User: What chemical problem does this site on the Archangium aromatase/cyclase pose for an antibody Fv?

Model: The binder must cover a helical face mixing acidic, basic and amide side chains, plus neighboring loops with nonpolar patches, without stranding polar groups as water leaves. All structures and binding changes here are computed, not measured.

User: The target sequence is: METSVKNEIVIKQSPDIVYRCCTQVESWPQVFPTCLEVKQNAVNGNTREVIMEMTVSNAFGTNTIRSHRHYEHERQHIQFKMLTVPPQFAGMHGTWSVEPCEGGSRLVVIHTFEPAQPTAQAREELKRNVYVNTDQVLTHLKAWAERN

The starting design is: VH: QVQLQQSDAELVKPGASVKISCKASGYTITFFPMHWAKQKPEQGLEWIGYINPGDGEIKYNEKFKGKATLTADKSSSTAYMQLNSLTSEDSAVYFCKRSLLGHWGQGTTLTVSS VL: DIQMTQSPASLSVSVGETVTITCRASENVFRNLAWYQQKQGKSPQLLVYAARMLDDGVPSRFSGSGSGTQYSLKINSLQSEDFGSYYCQHGDSLPFTFGGGTRLEIK

Here is the predicted structure of the unmutated complex.
């Protein structure tokens, strides 16, 4: 049984610049205090398909996370699936979407996941944690994108 | 559901050490870091650090390095905090808590008195 | 370390009044800010996370707001069970410091 969390934020910046902030992951360690290290490599030379490895350090510890990201640049849309997950998850995938809106851009992030322990209490706590982590990331990204 | 049961209040002499326990039930202890906080009367709350029982990762507030030592025993689902070289400044209520925003234990009162 | 300055330190109010408590961070905490309520002799309980999200079971008379370095907790139409102490805490970076607290007392 899957659970979804939706986060969104309005950014006073063009969609192209916001989308670039979402794909140029080499800059993330200077932007997100929880991101210690990140790299992405194209799959078979196709730059629209990447494996991203990221080391995060936050209130939940230090974890190296691998994900497969599919870039749809024309739609300013990213699909991702986690190849490794922290132990409280059985799996996770999601999307990042950038949409024009009055005053700039709307960035929408959806995480869809399965708890390792499928109880109501585990789902509730994981929803809260995913929301907080994502809101923090989006708030840092907003500050970054609006400086450019 | 989720319970964090802490050990009983302690009355100890200066210079001693104490080990406070936090027994978890209702979840798998390796899924979330266990955080610890200190509360002195009239001085509010201080974050001490966390231990991740899954891989043994530990982080401390620099203020508490050398004072506090965090450990965990996965088989008994119990986290521990040892406080060393006790002084009257260590008299406080100490809480364990599951993750940063999770459940709190009931607190353990430590009194350091000659 | 990020310092959290909470005000007022104490407040004496009557049931039915509206209260606002503030928390000022020495650096941007990017809305990774929580509010806790602590009744005398009890453990703190989460009220608000991510600056404005109410935890499950928290009455709607509570609301959180803010961004950057300035955050607020508002209690509309105060009830008798709301008296106690309130703390903010950020979760942005180590160490995860608390504000100094606000004691809310019956007038």

Numbering is sequential along each chain. H: and L: mark the binder's heavy and light chains; unprefixed residues are the target's. Each round edits the incumbent, the best design so far.

Is L:N32E/L:D92L likely to make the binder stickier?

Model: No, it is predicted to be far less sticky. L:N32 in CDR-L1 hydrogen-bonds to Q136, and L:D92 in CDR-L3 to Q136 and H140. The variant has no reliable pose. Leucine's side chain cannot hydrogen-bond, but either edit could be responsible.

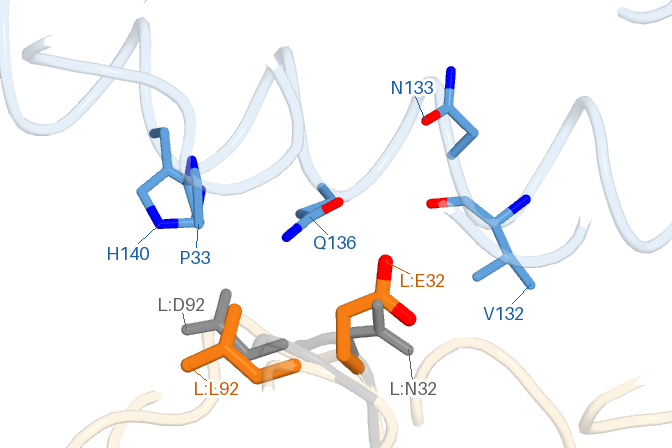
L:N32E/L:D92L near Q136 and H140, with old side chains gray, new ones orange and target residues blue. Each close-up shows one of several predicted models, with close polar atoms joined by dashes; the text goes by what most predictions agree on, which may be fewer bonds.

User: Consider H:D55Y/L:F30Q. Does it raise, lower or preserve binding?

Model: It sharply lowers predicted binding. H:D55 in CDR-H2 only grazes T62, while L:F30 in CDR-L1 rests against T139 and H140. Losing that ring may matter, but the edits come together and yield no dependable structure.

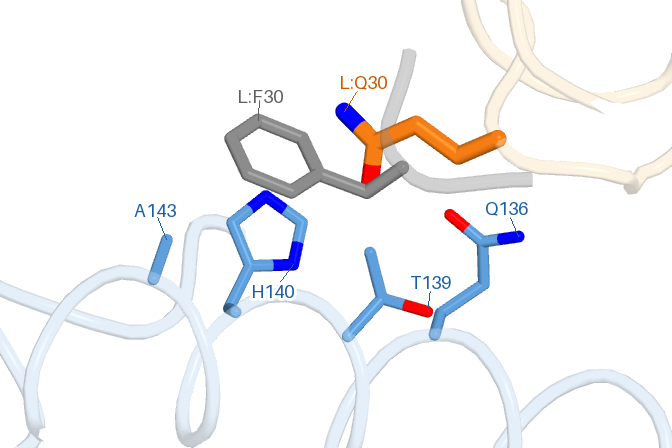
L:F30Q beside T139 and H140.

User: Will L:R31K let the binder engage the target more strongly?

Model: No, it is expected to engage far less strongly. L:R31 in CDR-L1 forms a salt bridge with D135 and a hydrogen bond with T139. Lysine keeps the charge, yet the complex cannot be modelled with confidence, leaving the cause unclear.

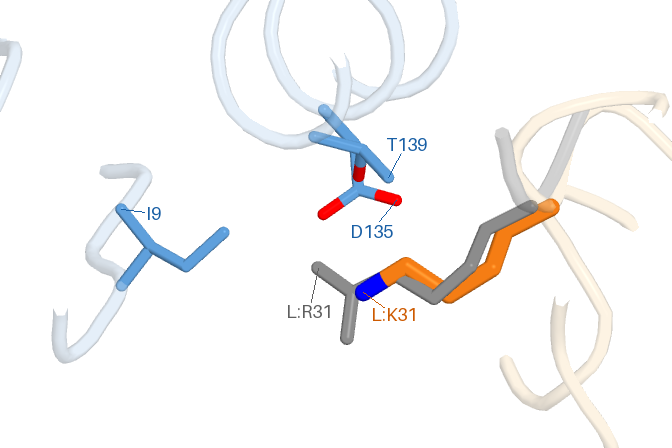
L:R31K beside D135 and T139.

User: What is your best estimate for H:P33L?

Model: It greatly strengthens binding, by this estimate. Proline at this CDR-H1 position touches F60; leucine reaches both F60 and G61, plausibly covering more of that nonpolar loop. Elsewhere, the H:G26 backbone gains a hydrogen bond to Q121, and H:F32 leaves L126. This becomes the incumbent.

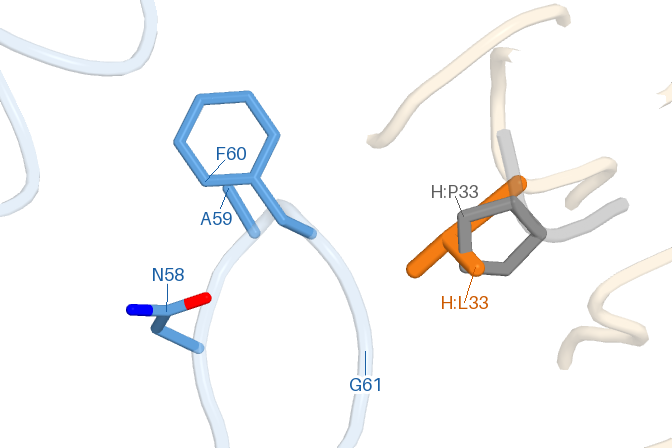
H:P33L beside F60 and G61.

User: Is L:D56H/L:D92W likely to make it stickier?

Model: No, far less sticky in the prediction. Histidine removes a like-charge pairing between L:D56 in CDR-L2 and E124. Tryptophan lies against P33, Q136 and H140 but forfeits the hydrogen bonds of L:D92. Their loss may outweigh any electrostatic relief, though other contacts shift too and neither edit is isolated.

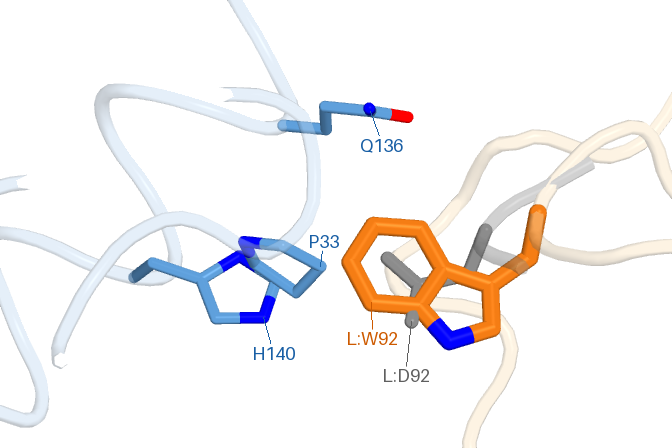
L:D92W among P33, Q136 and H140.

User: Consider H:G54R/L:F96Y. What happens to binding?

Model: Predicted binding rises. H:G54 in CDR-H2 has no lasting contact, whereas arginine hydrogen-bonds to N63 and the T62 backbone and leans on P87. Position L:96 in CDR-L3 has no persistent contact before or after. The arginine's reach is a plausible explanation, but the credit belongs to the pair, and both edits join the incumbent.

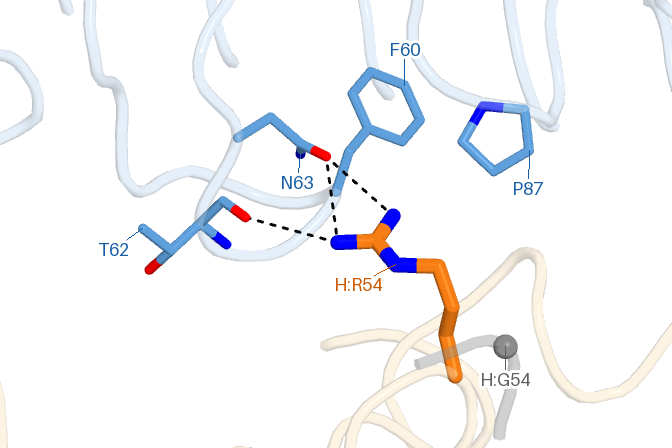
H:G54R beside T62, N63 and P87.

User: Will L:R31Q let it engage more strongly?

Model: No, far less strongly, as modelled. Arginine pairs with D135 and lies against T139; neutral glutamine only brushes them. Leaving D135 without a replacement partner may be the cost.

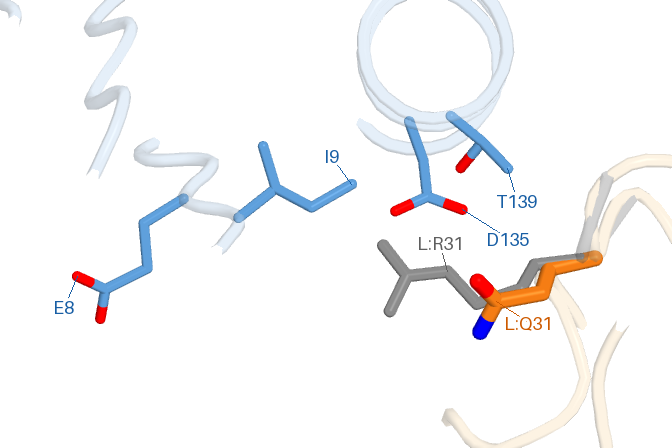
L:R31Q near D135 and T139.

User: Could you estimate whether L:R31N strengthens, weakens or preserves binding?

Model: It weakens predicted binding. The shorter amide also gives up the salt bridge and scarcely meets D135 or T139, while H:R98 loses its packing against E125. The contacts do not explain why it fares less badly than glutamine.

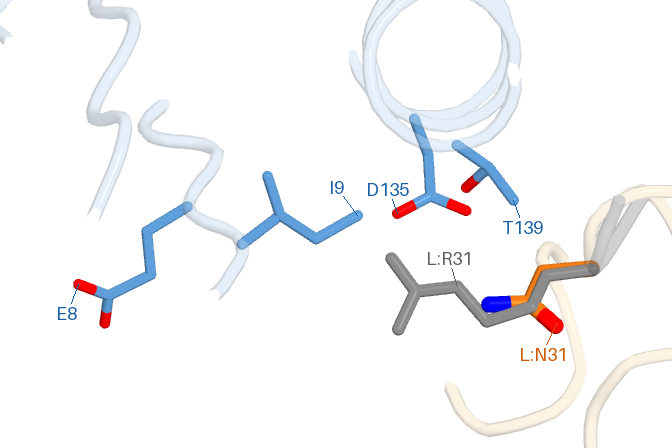
L:R31N near D135 and T139.

User: Is H:R98N likely to make it stickier?

Model: No, it is predicted to be less sticky. H:R98 in CDR-H3 lies along E125 and forms a salt bridge with it. Asparagine manages only a hydrogen bond, suggesting that this glutamate prefers a long, positive partner.

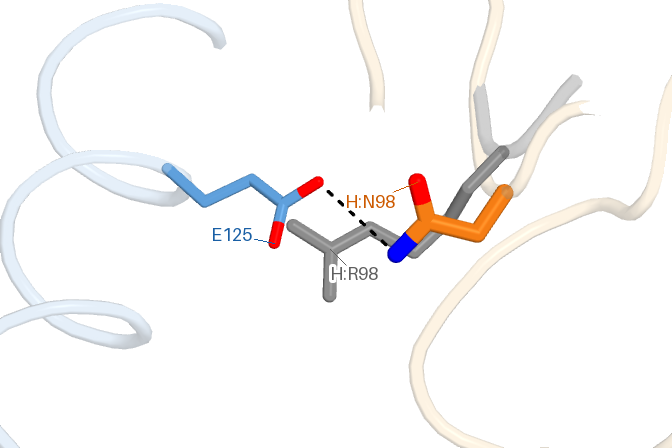
H:R98N beside E125.

User: Consider H:F32R/L:F30Y. Does it raise, lower or preserve binding?

Model: It lowers computed binding substantially. In CDR-H1, H:F32 trades packing against E125 and L126 for a salt bridge to E125. Tyrosine at L:30 keeps the contacts with T139 and H140. H:F31, H:R98 and L:R31 each lose some packing. A second arginine at E125 may not repay the lost aromatic surface, although the tyrosine could also contribute.

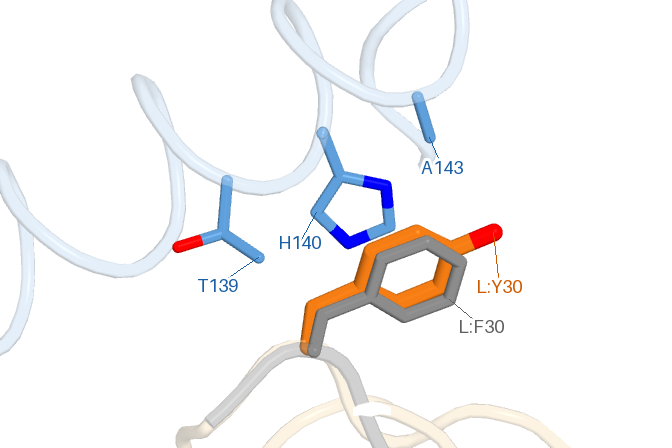
L:F30Y beside T139, H140 and A143.

User: Will L:N32S/L:D92T let it engage more strongly?

Model: No, much less strongly, by prediction. Serine retains the L:32 hydrogen bond to Q136, but threonine loses those from L:92 to Q136 and H140. L:R31 also slips off T139. This hints that a small hydroxyl cannot replace the carboxylate, without ruling out a cost from serine.

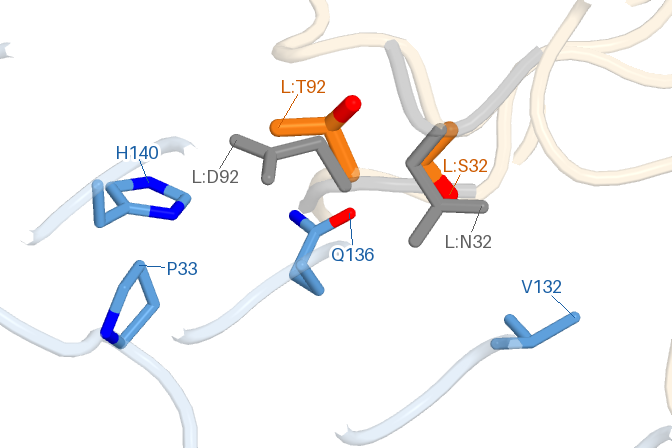
L:N32S/L:D92T near Q136 and H140.

User: What is your best estimate for H:S99I?

Model: It greatly weakens binding, by this estimate. H:S99 in CDR-H3 lightly touches E125 and N129. Isoleucine presses against A59, F60 and N129, but H:F32 and H:R98 both lose their packing on E125. The branched side chain may crowd its neighbors out of position.

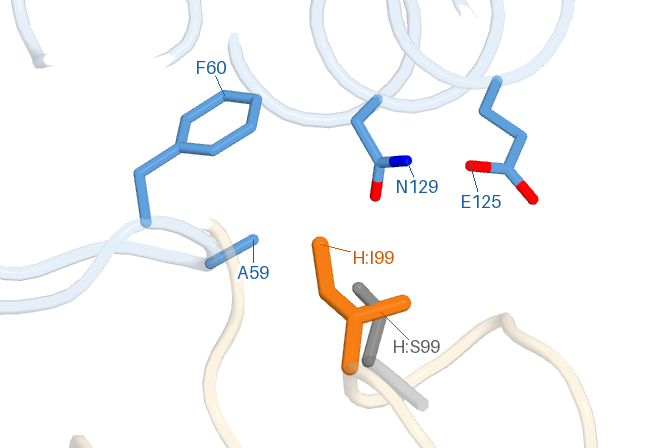
H:S99I among A59, F60, E125 and N129.

User: Is H:T28I/L:D92E likely to make it stickier?

Model: Yes, it is predicted to be stickier. Isoleucine gives up the hydrogen bond from H:T28 in CDR-H1 to Q117, while glutamate preserves the L:92 bonds to Q136 and H140. H:F32 gains contact with F60; H:F31 loses a backbone bond to Q88 and contact with Q117. These changes do not clearly explain the gain or assign it to either edit. Both carry forward.

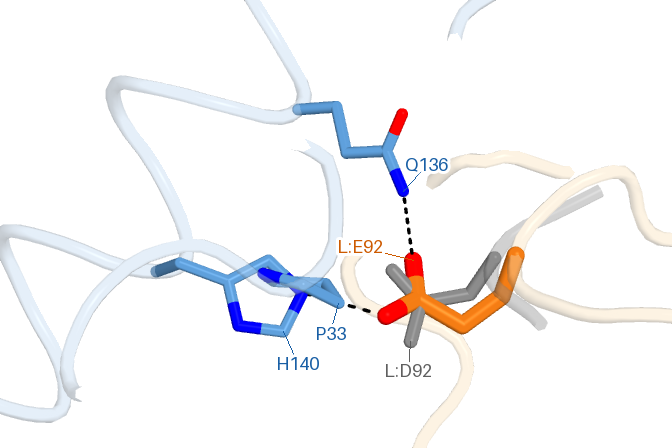
L:D92E beside Q136 and H140.

User: Consider L:R31S. What does it do to binding?

Model: It roughly preserves predicted binding. Serine loses the D135 salt bridge, but L:R52 in CDR-L2 forms one instead. L:N32 gains a hydrogen bond to Q136, and the L:F30 backbone loses one to T139. Perhaps the small serine lets L:R52 step in, a rescue unseen with glutamine or asparagine. The incumbent keeps L:R31.

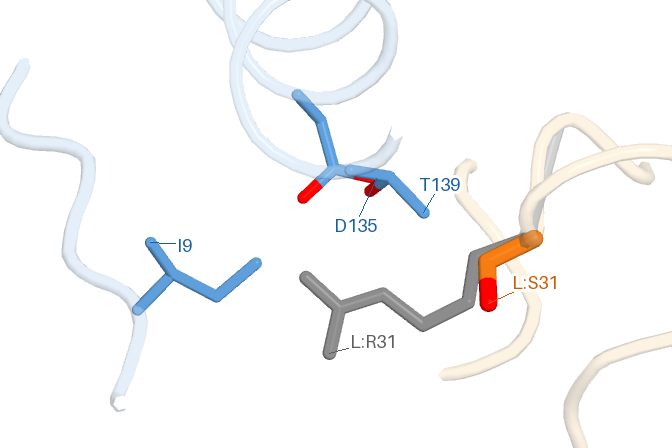
L:R31S near D135 and T139.

User: Which design comes out best?

Model: The one carrying H:T28I/H:P33L/H:G54R/L:D92E/L:F96Y, with a confidently modelled interface and far better predicted binding than the start.

Its sequence is: VH: QVQLQQSDAELVKPGASVKISCKASGYIITFFLMHWAKQKPEQGLEWIGYINPRDGEIKYNEKFKGKATLTADKSSSTAYMQLNSLTSEDSAVYFCKRSLLGHWGQGTTLTVSS VL: DIQMTQSPASLSVSVGETVTITCRASENVFRNLAWYQQKQGKSPQLLVYAARMLDDGVPSRFSGSGSGTQYSLKINSLQSEDFGSYYCQHGESLPYTFGGGTRLEIK

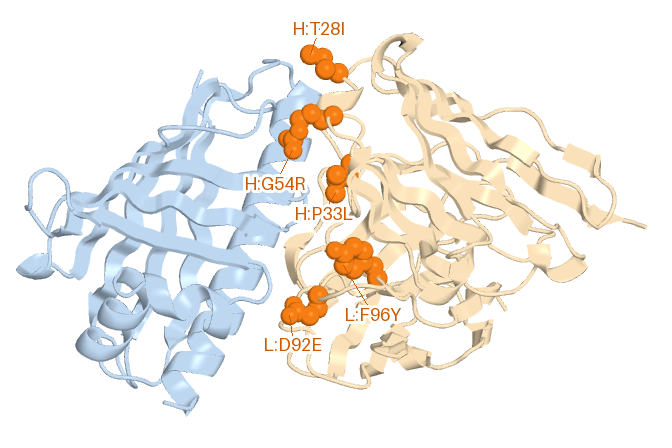
The whole final complex, with the target pale blue, the binder pale orange and side chains that differ from the start as orange spheres.

User: What does this target want from a binder?

Model: Along the loops, the predictions favor leucine at H:33 over F60 and G61, the only edit to help on its own. Arginine at H:54, reaching N63 and P87, also appears favorable, though only tested in a pair.

On the helical face, they favor arginine at H:98 for E125 and an arginine partner for D135, from L:31 or possibly L:52. Paired edits suggest keeping a carboxylate at L:92 for Q136 and H140, and phenylalanines at H:32 and L:30. Other contacts go untested, including H:F31 against P87 and L:Y49 across R128, Y131 and V132.

The predictions argue against lysine or amides at L:31, branched bulk at H:99 and, more tentatively, giving up the acid at L:92. Added packing or a new salt bridge may not pay when it displaces existing contacts.